Engineer: A binder for this site has to deal with a largely helical surface where nonpolar and charged side chains lie close together, and burying a charge costs energy unless something replaces the water around it. The target is a bacterial DUF86 domain-containing protein, and the binder is a nanobody.

The target sequence is: MDKDSDQIYVEHIVQAIAALQAFTRGVRFEQFAQDLKTQSAVARQLEIIGEASKRLSAEFKSELGALPWKKIAGMRDFLIHDYLAIDLREVWQAATVDIKEVKAALESRRKMYKF

The starting nanobody is: ELQLVESGGGLVQAGGSLTVSCAASGFTFSEYYMGWSRQAPGKERELVAYIYSDGDTKYEDTVKGRFTISRDNAKNTLYLQMNSLKPEDTAMYYCARLGLLRLSPDYWGQGTQVTVSG

The predicted pose of the binder on its target:
Amino acid sequence: MDKDSDQIYVEHIVQAIAALQAFTRGVRFEQFAQDLKTQSAVARQLEIIGEASKRLSAEFKSELGALPWKKIAGMRDFLIHDYLAIDLREVWQAATVDIKEVKAALESRRKMYKF
Amino acid sequence: ELQLVESGGGLVQAGGSLTVSCAASGFTFSEYYMGWSRQAPGKERELVAYIYSDGDTKYEDTVKGRFTISRDNAKNTLYLQMNSLKPEDTAMYYCARLGLLRLSPDYWGQGTQVTVSG
């Protein structure tokens, strides 16, 4: 796949992760669970991560090997189609814990390029 | 080098008890939801017990009241205490790390065999 296109989608993912960190800074799960606005903002960023990851080339994904790319992409479809069945604790873990491995892998790849 | 290493399986008579454990390494154990899956011969793997990072637990109906999942975050260890065992509980038991929505395993260990006779 086009190497330049992968860089665009990586930047979208990185920006979405930064937004997740900003939205959850200083927030406890109990506050998140009562805050529909923040819930919606977090869900949207997870959807962006899922969509952008679907658009990454297979070659790029193979270079980052260990990440569960199908599950990452599947977050978008789940959040869009099953939102009424969503357990907020799972959204919270995805946003505050699970994306850390995605961030770390992308940052390791980005170190091959000057910022 | 994420590793999940199960132990404690074995042969036990129906009505008996057994505890399996899982040593976790290569990730921040305390931050993750964890679970136990099992796979009986000829069946699909099923997640039967879940424990959240805050210690809250959930169970499938077939094991509720008999199985207890617990975690020791200081030792990076997950446990499953199985009581009132039935022949139907015979399976390979897998430690699972859960993530990326749907209480869905993203990593499994190699498993430990539990065989319930009688």

How should I read the comparisons?

Analyst: Every structure and binding outcome here is computed, not measured. Each variant is compared with the template, meaning the best design so far. Numbering runs sequentially along each chain and follows no antibody scheme.

Engineer: What happens with lysine in place of Arg97, in the binder's CDR3 loop?

Analyst: It ranks about level with the template, so arginine stays. Both side chains are positively charged, but neither design has a reliably modelled position on the target, so there are no contacts to compare.

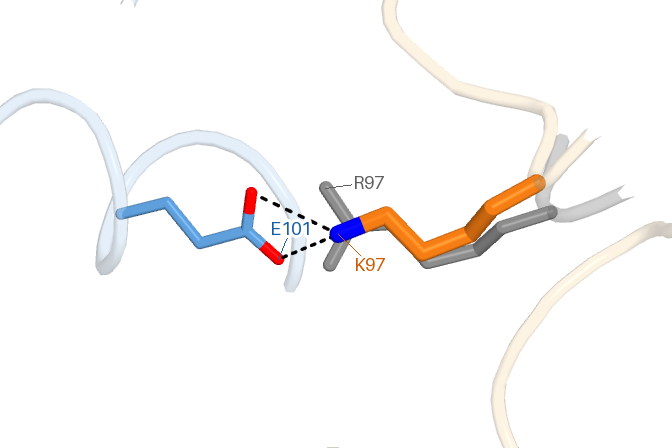
Lysine in place of Arg97, with the old side chain in gray, the new one in orange and the target's Glu101 in blue. In every panel, a dashed line is a polar contact in that particular model; some don't hold up in repeat predictions, and the text doesn't count them.

Engineer: And histidine in place of Arg97?

Analyst: Again the ranking is essentially unchanged, and so is the template. Histidine is shorter and mostly neutral, but a tie between two uncertain complexes says little about whether charge matters here.

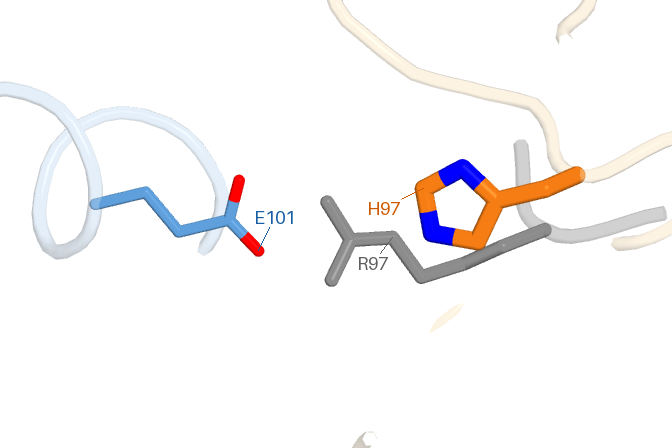
Histidine in place of Arg97, shown with the target's Glu101.

Engineer: Within CDR3, what about glycine in place of Leu100 together with arginine in place of Asp106?

Analyst: That variant ranks lower. It removes a nonpolar side chain, loosens the backbone and reverses a charge. With no dependable binding geometry before or after, the drop cannot be traced to a contact or to either substitution.

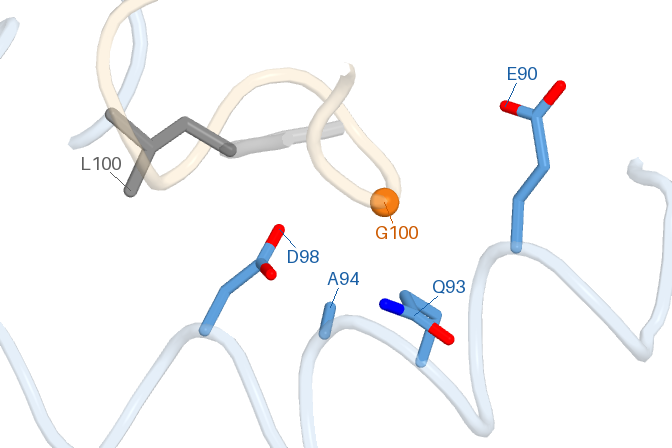
Glycine in place of Leu100, with the old binder laid onto the new pose and the target's Glu90, Gln93, Ala94 and Asp98 drawn.

Engineer: How about leucine in place of Tyr32 in CDR1, with glutamine in place of Lys58 in CDR2?

Analyst: It is predicted to bind more weakly. The binder gives up an aromatic ring, its hydroxyl and a positive charge, but the models are too uncertain to show which loss matters.

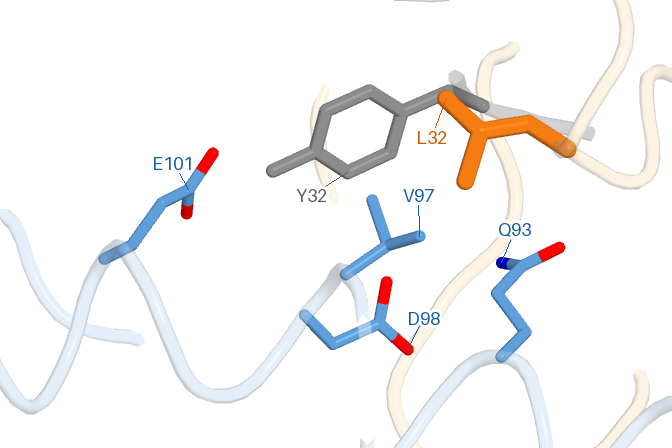
Leucine in place of Tyr32, with the target's Gln93, Val97, Asp98 and Glu101.

Engineer: What does aspartate in place of Gly99 do in CDR3?

Analyst: It ranks lower, leaving the starting design as the template. Glycine may allow a bend or a close approach that aspartate hinders, though no trustworthy contacts are available to support that inference.

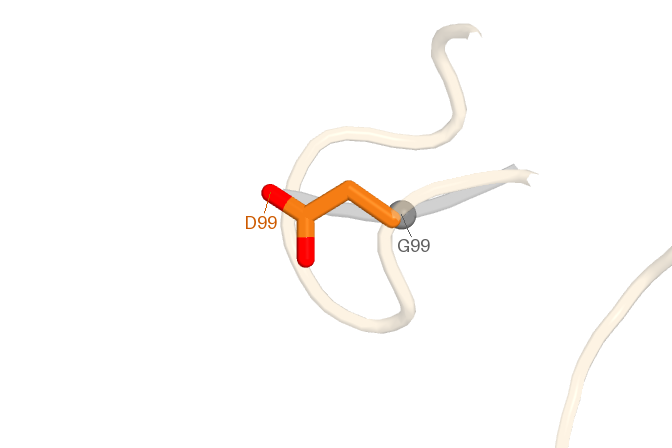
Aspartate in place of Gly99, with the old binder laid onto the new pose and no target residue near enough to draw.

Engineer: And proline in place of Arg102, in the same loop?

Analyst: This variant is predicted to bind far more tightly and becomes the template. The arginine version has no settled placement, whereas this one does, with Pro102 resting against the target's Phe78. Proline restricts the backbone and offers a compact nonpolar ring to an aromatic neighbor. It plausibly holds CDR3 in a suitable shape, and removing a long, charged side chain may also help.

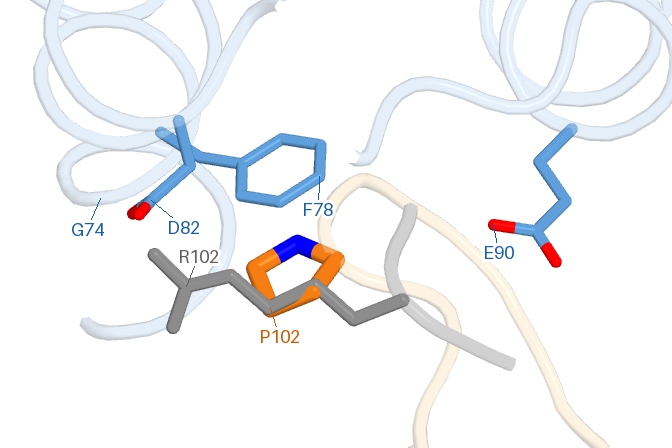
Proline in place of Arg102, with the target's Gly74, Phe78, Asp82 and Glu90.

Engineer: Next door, what about valine in place of Leu101?

Analyst: It ranks far lower. In the template, Leu101 nestles among the target's Met75, Phe78, Leu79, Glu90, Val91 and Ala94, a mostly nonpolar patch formed by helices. With valine, the complex is no longer modelled reliably. Valine is also hydrophobic, but it is shorter and branches closer to the backbone, so it probably cannot fill the same space.

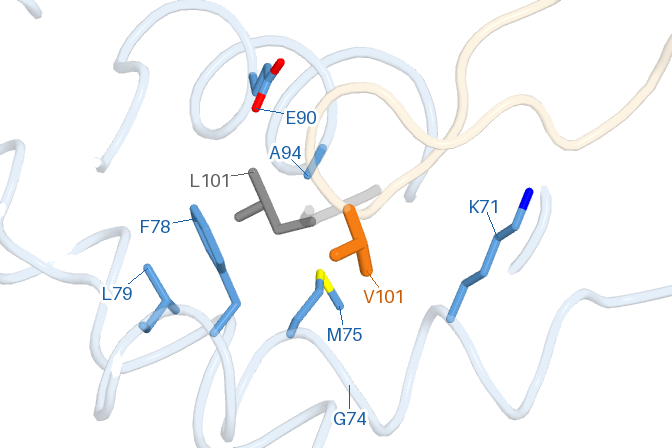
Valine in place of Leu101, with target residues including Met75, Phe78, Leu79, Glu90 and Ala94.

Engineer: What about phenylalanine in place of Leu100?

Analyst: It ranks higher and is carried forward. Leu100 touches the target's Lys71, Ile72, Met75 and Asp98, with a backbone hydrogen bond to Asp98. Phenylalanine keeps all of these and also reaches the target's Pro68 and Val102. The larger ring seems to cover this nonpolar surface more fully, apparently outweighing the loss of a salt bridge elsewhere, between the binder's Asp54 and the target's Arg89.

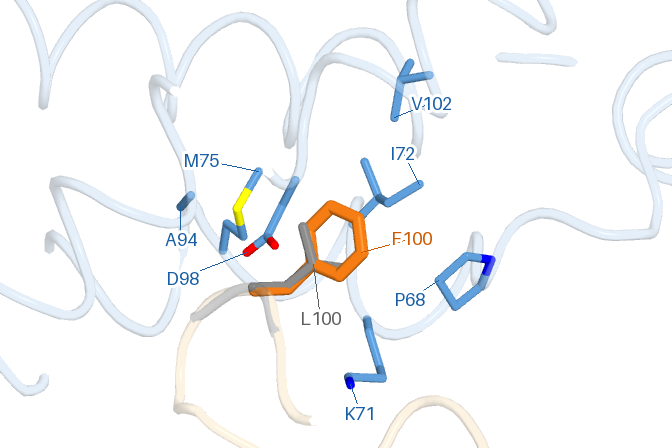
Phenylalanine in place of Leu100, with target residues including Pro68, Lys71, Ile72, Met75, Asp98 and Val102.

Engineer: Suppose we have leucine in place of Glu31 in CDR1 and asparagine in place of Asp56 in CDR2?

Analyst: Predicted binding is much weaker. Leucine keeps Glu31's contact with the target's Val97 but loses its salt bridge to the target's Lys100. Asparagine only grazes the target's Arg89, with which Asp56 forms a salt bridge. The binder's Asp54 regains its bridge to Arg89, and the binder's Lys58 no longer sits close to that like charge, yet these shifts evidently do not compensate. The lost charge pairs are a likely cause, though their separate shares are unknown.

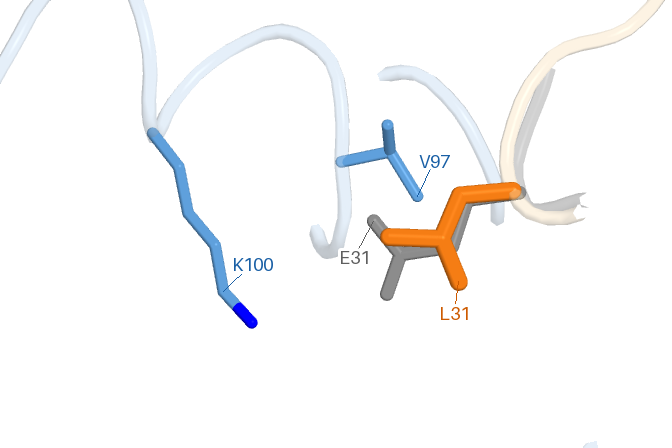
Leucine in place of Glu31, with the target's Val97 and Lys100.

Engineer: How does aspartate in place of Lys58 fare?

Analyst: It ranks far below the template. Lys58 lies near the target's Arg89, so an acid might seem a way to relieve repulsion, but the lysine also forms a salt bridge with the target's Asp87. The variant has no credible docked arrangement. Presumably the reversal trades attraction to Asp87 for repulsion, which is why every neighboring charge needs considering.

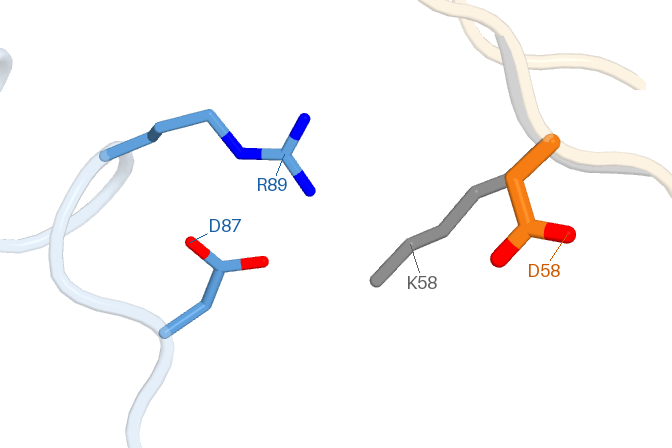
Aspartate in place of Lys58, laid onto the earlier design's pose, with the target's Asp87 and Arg89.

Engineer: Also in CDR2, what about valine in place of Tyr52?

Analyst: The variant is predicted to bind far more weakly. Tyr52 hydrogen-bonds to the target's Asp87 and Glu90 while lying against Arg89. Valine has neither the reach nor the hydroxyl for that arrangement, which may be why the binder's placement becomes uncertain.

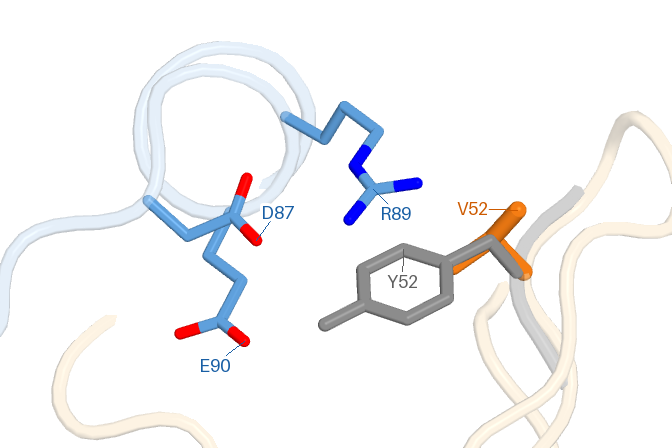
Valine in place of Tyr52, laid onto the earlier design's pose, with the target's Asp87, Arg89 and Glu90.

Engineer: Back in CDR3, what follows from lysine in place of Ser104?

Analyst: The design ranks much lower. Ser104 hydrogen-bonds to the target's Lys71 through both backbone and side chain, while the lysine variant yields no dependable contacts. A long, positive side chain would probably crowd and repel the residue that the small serine holds.

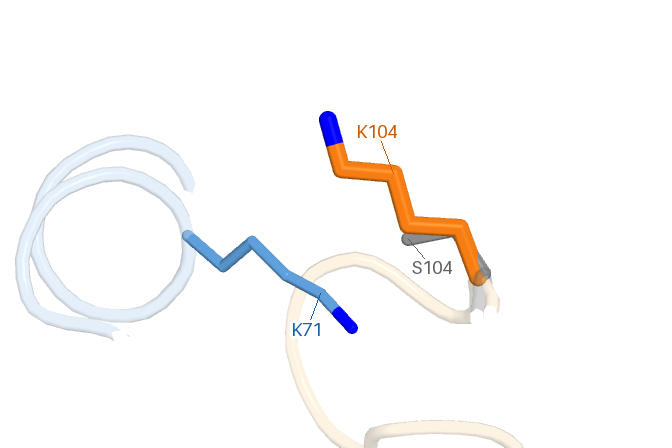
Lysine in place of Ser104, laid onto the earlier design's pose, with the target's Lys71.

Engineer: What about alanine in place of Tyr33 in CDR1, with glutamate in place of Asp106 in CDR3?

Analyst: This variant is predicted to bind more tightly, and both substitutions enter the template. Alanine keeps the backbone hydrogen bond to the target's Gln93. It gives up tyrosine's packing against the target's Arg89, Glu90 and Gln93, and a hydrogen bond to Arg89's backbone. Meanwhile, the binder's Asp54 recovers its salt bridge with Arg89, and its Asp56 settles against that arginine.

The longer Glu106 lies against the target's Lys71, which Asp106 only brushes, although it also approaches the target's negative Asp98 and Glu101. Removing the ring may give CDR2 better access to Arg89, or glutamate's reach may help, but neither substitution can take the credit alone.

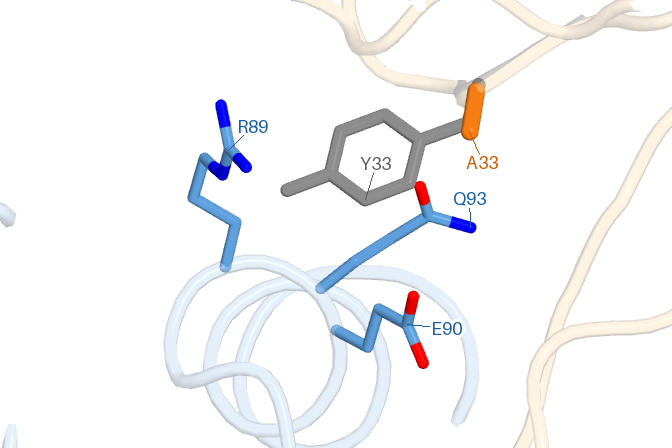
Alanine in place of Tyr33, with the target's Arg89, Glu90 and Gln93.

Engineer: And histidine in place of Tyr32 in CDR1, with lysine in place of Leu98 in CDR3?

Analyst: That pairing ranks far lower. In the template, Tyr32 leans on the target's Val97 and hydrogen-bonds to Glu101, while the backbone of Leu98 bonds to the target's Gln93. The variant cannot be placed with confidence. Histidine may fall short of Glu101, or a new charge may unsettle CDR3. Lysine could make the same backbone bond, so that contact offers no direct explanation.

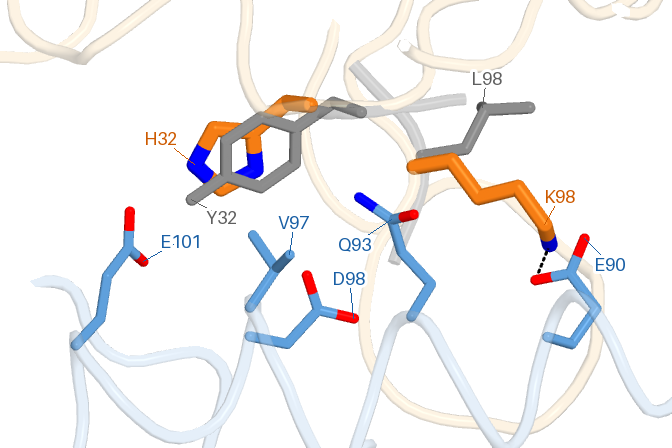
Histidine in place of Tyr32 and lysine in place of Leu98, with the target's Glu90, Gln93, Val97, Asp98 and Glu101.

Engineer: How about arginine in place of Tyr52 together with methionine in place of Pro102?

Analyst: Much weaker binding is predicted. The template's Tyr52 hydrogen-bonds to the target's Asp87 and Glu90 and rests against Arg89 and Glu90, while Pro102 meets the target's Phe78. The variant's contacts are too uncertain to read. Arginine could be repelled by Arg89 despite the nearby acids, and methionine lacks proline's backbone restraint. Both ideas fit the earlier variants at these positions, but their effects cannot be separated here.

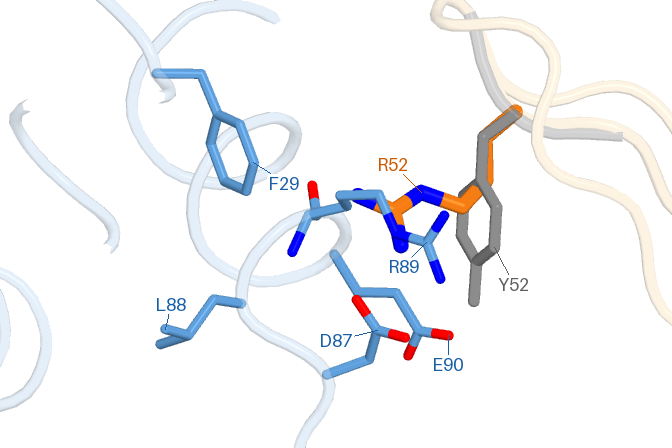
Arginine in place of Tyr52, laid onto the earlier design's pose, with target residues including Asp87, Arg89 and Glu90.

Engineer: What happens with lysine in place of Leu101?

Analyst: It ranks far lower, so leucine stays. Leucine's fit around the target's Met75, Phe78, Leu79 and Val91 gives way to an ill-defined complex. Lysine has ample length, but would probably bury a charge among nonpolar groups, even with the target's Glu90 nearby. Together with the valine result, this suggests that both shape and hydrophobicity matter.

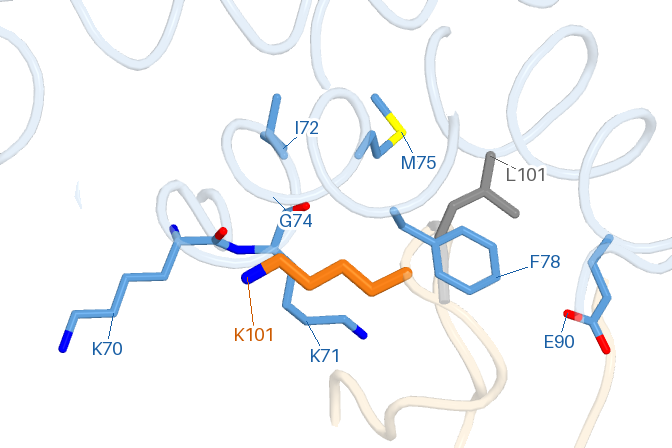
Lysine in place of Leu101, laid onto the earlier design's pose, with target residues including Lys71, Met75, Phe78 and Glu90.

Engineer: Which design ranks highest overall?

Analyst: The one with alanine in place of Tyr33, phenylalanine in place of Leu100, proline in place of Arg102 and glutamate in place of Asp106. It ranks far above the start, and its interface is predicted with confidence.

Its sequence is: ELQLVESGGGLVQAGGSLTVSCAASGFTFSEYAMGWSRQAPGKERELVAYIYSDGDTKYEDTVKGRFTISRDNAKNTLYLQMNSLKPEDTAMYYCARLGFLPLSPEYWGQGTQVTVSG

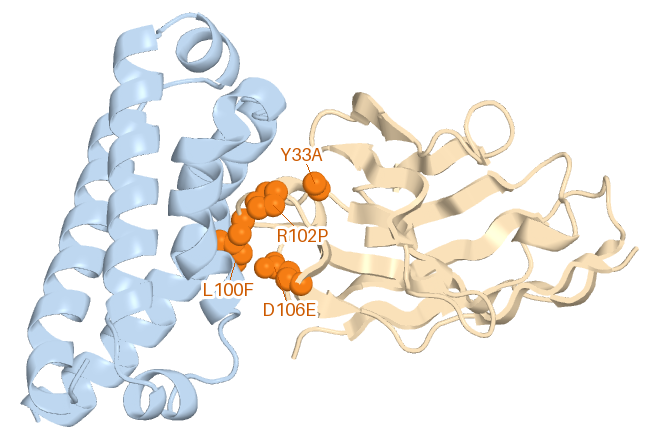
The whole final complex, with the target in pale blue, the binder in pale orange and the side chains that differ from the start as orange spheres.

Engineer: So what does this target want from a binder?

Analyst: The predictions favor a nonpolar stretch of CDR3 against the target's helices: an aromatic ring at binder position 100, leucine at 101 and proline at 102. Beside it, the small, polar Ser104 and the loop's backbone hydrogen-bond to the target's Lys71.

Around that core, they favor matched polar partners. The binder's Tyr52 and Lys58 engage the target's Asp87, its Asp54 and Asp56 pair with Arg89, its Glu31 pairs with Lys100, and its Tyr32 and Arg97 meet Glu101. Alanine at 33 and glutamate at 106 are supported only as a pair.

They argue against shortening or charging Leu101, shrinking Tyr52, reversing the charge of Lys58, or putting aspartate at 99 or lysine at 104. They also disfavor removing the negative charges at binder positions 31 and 56 together.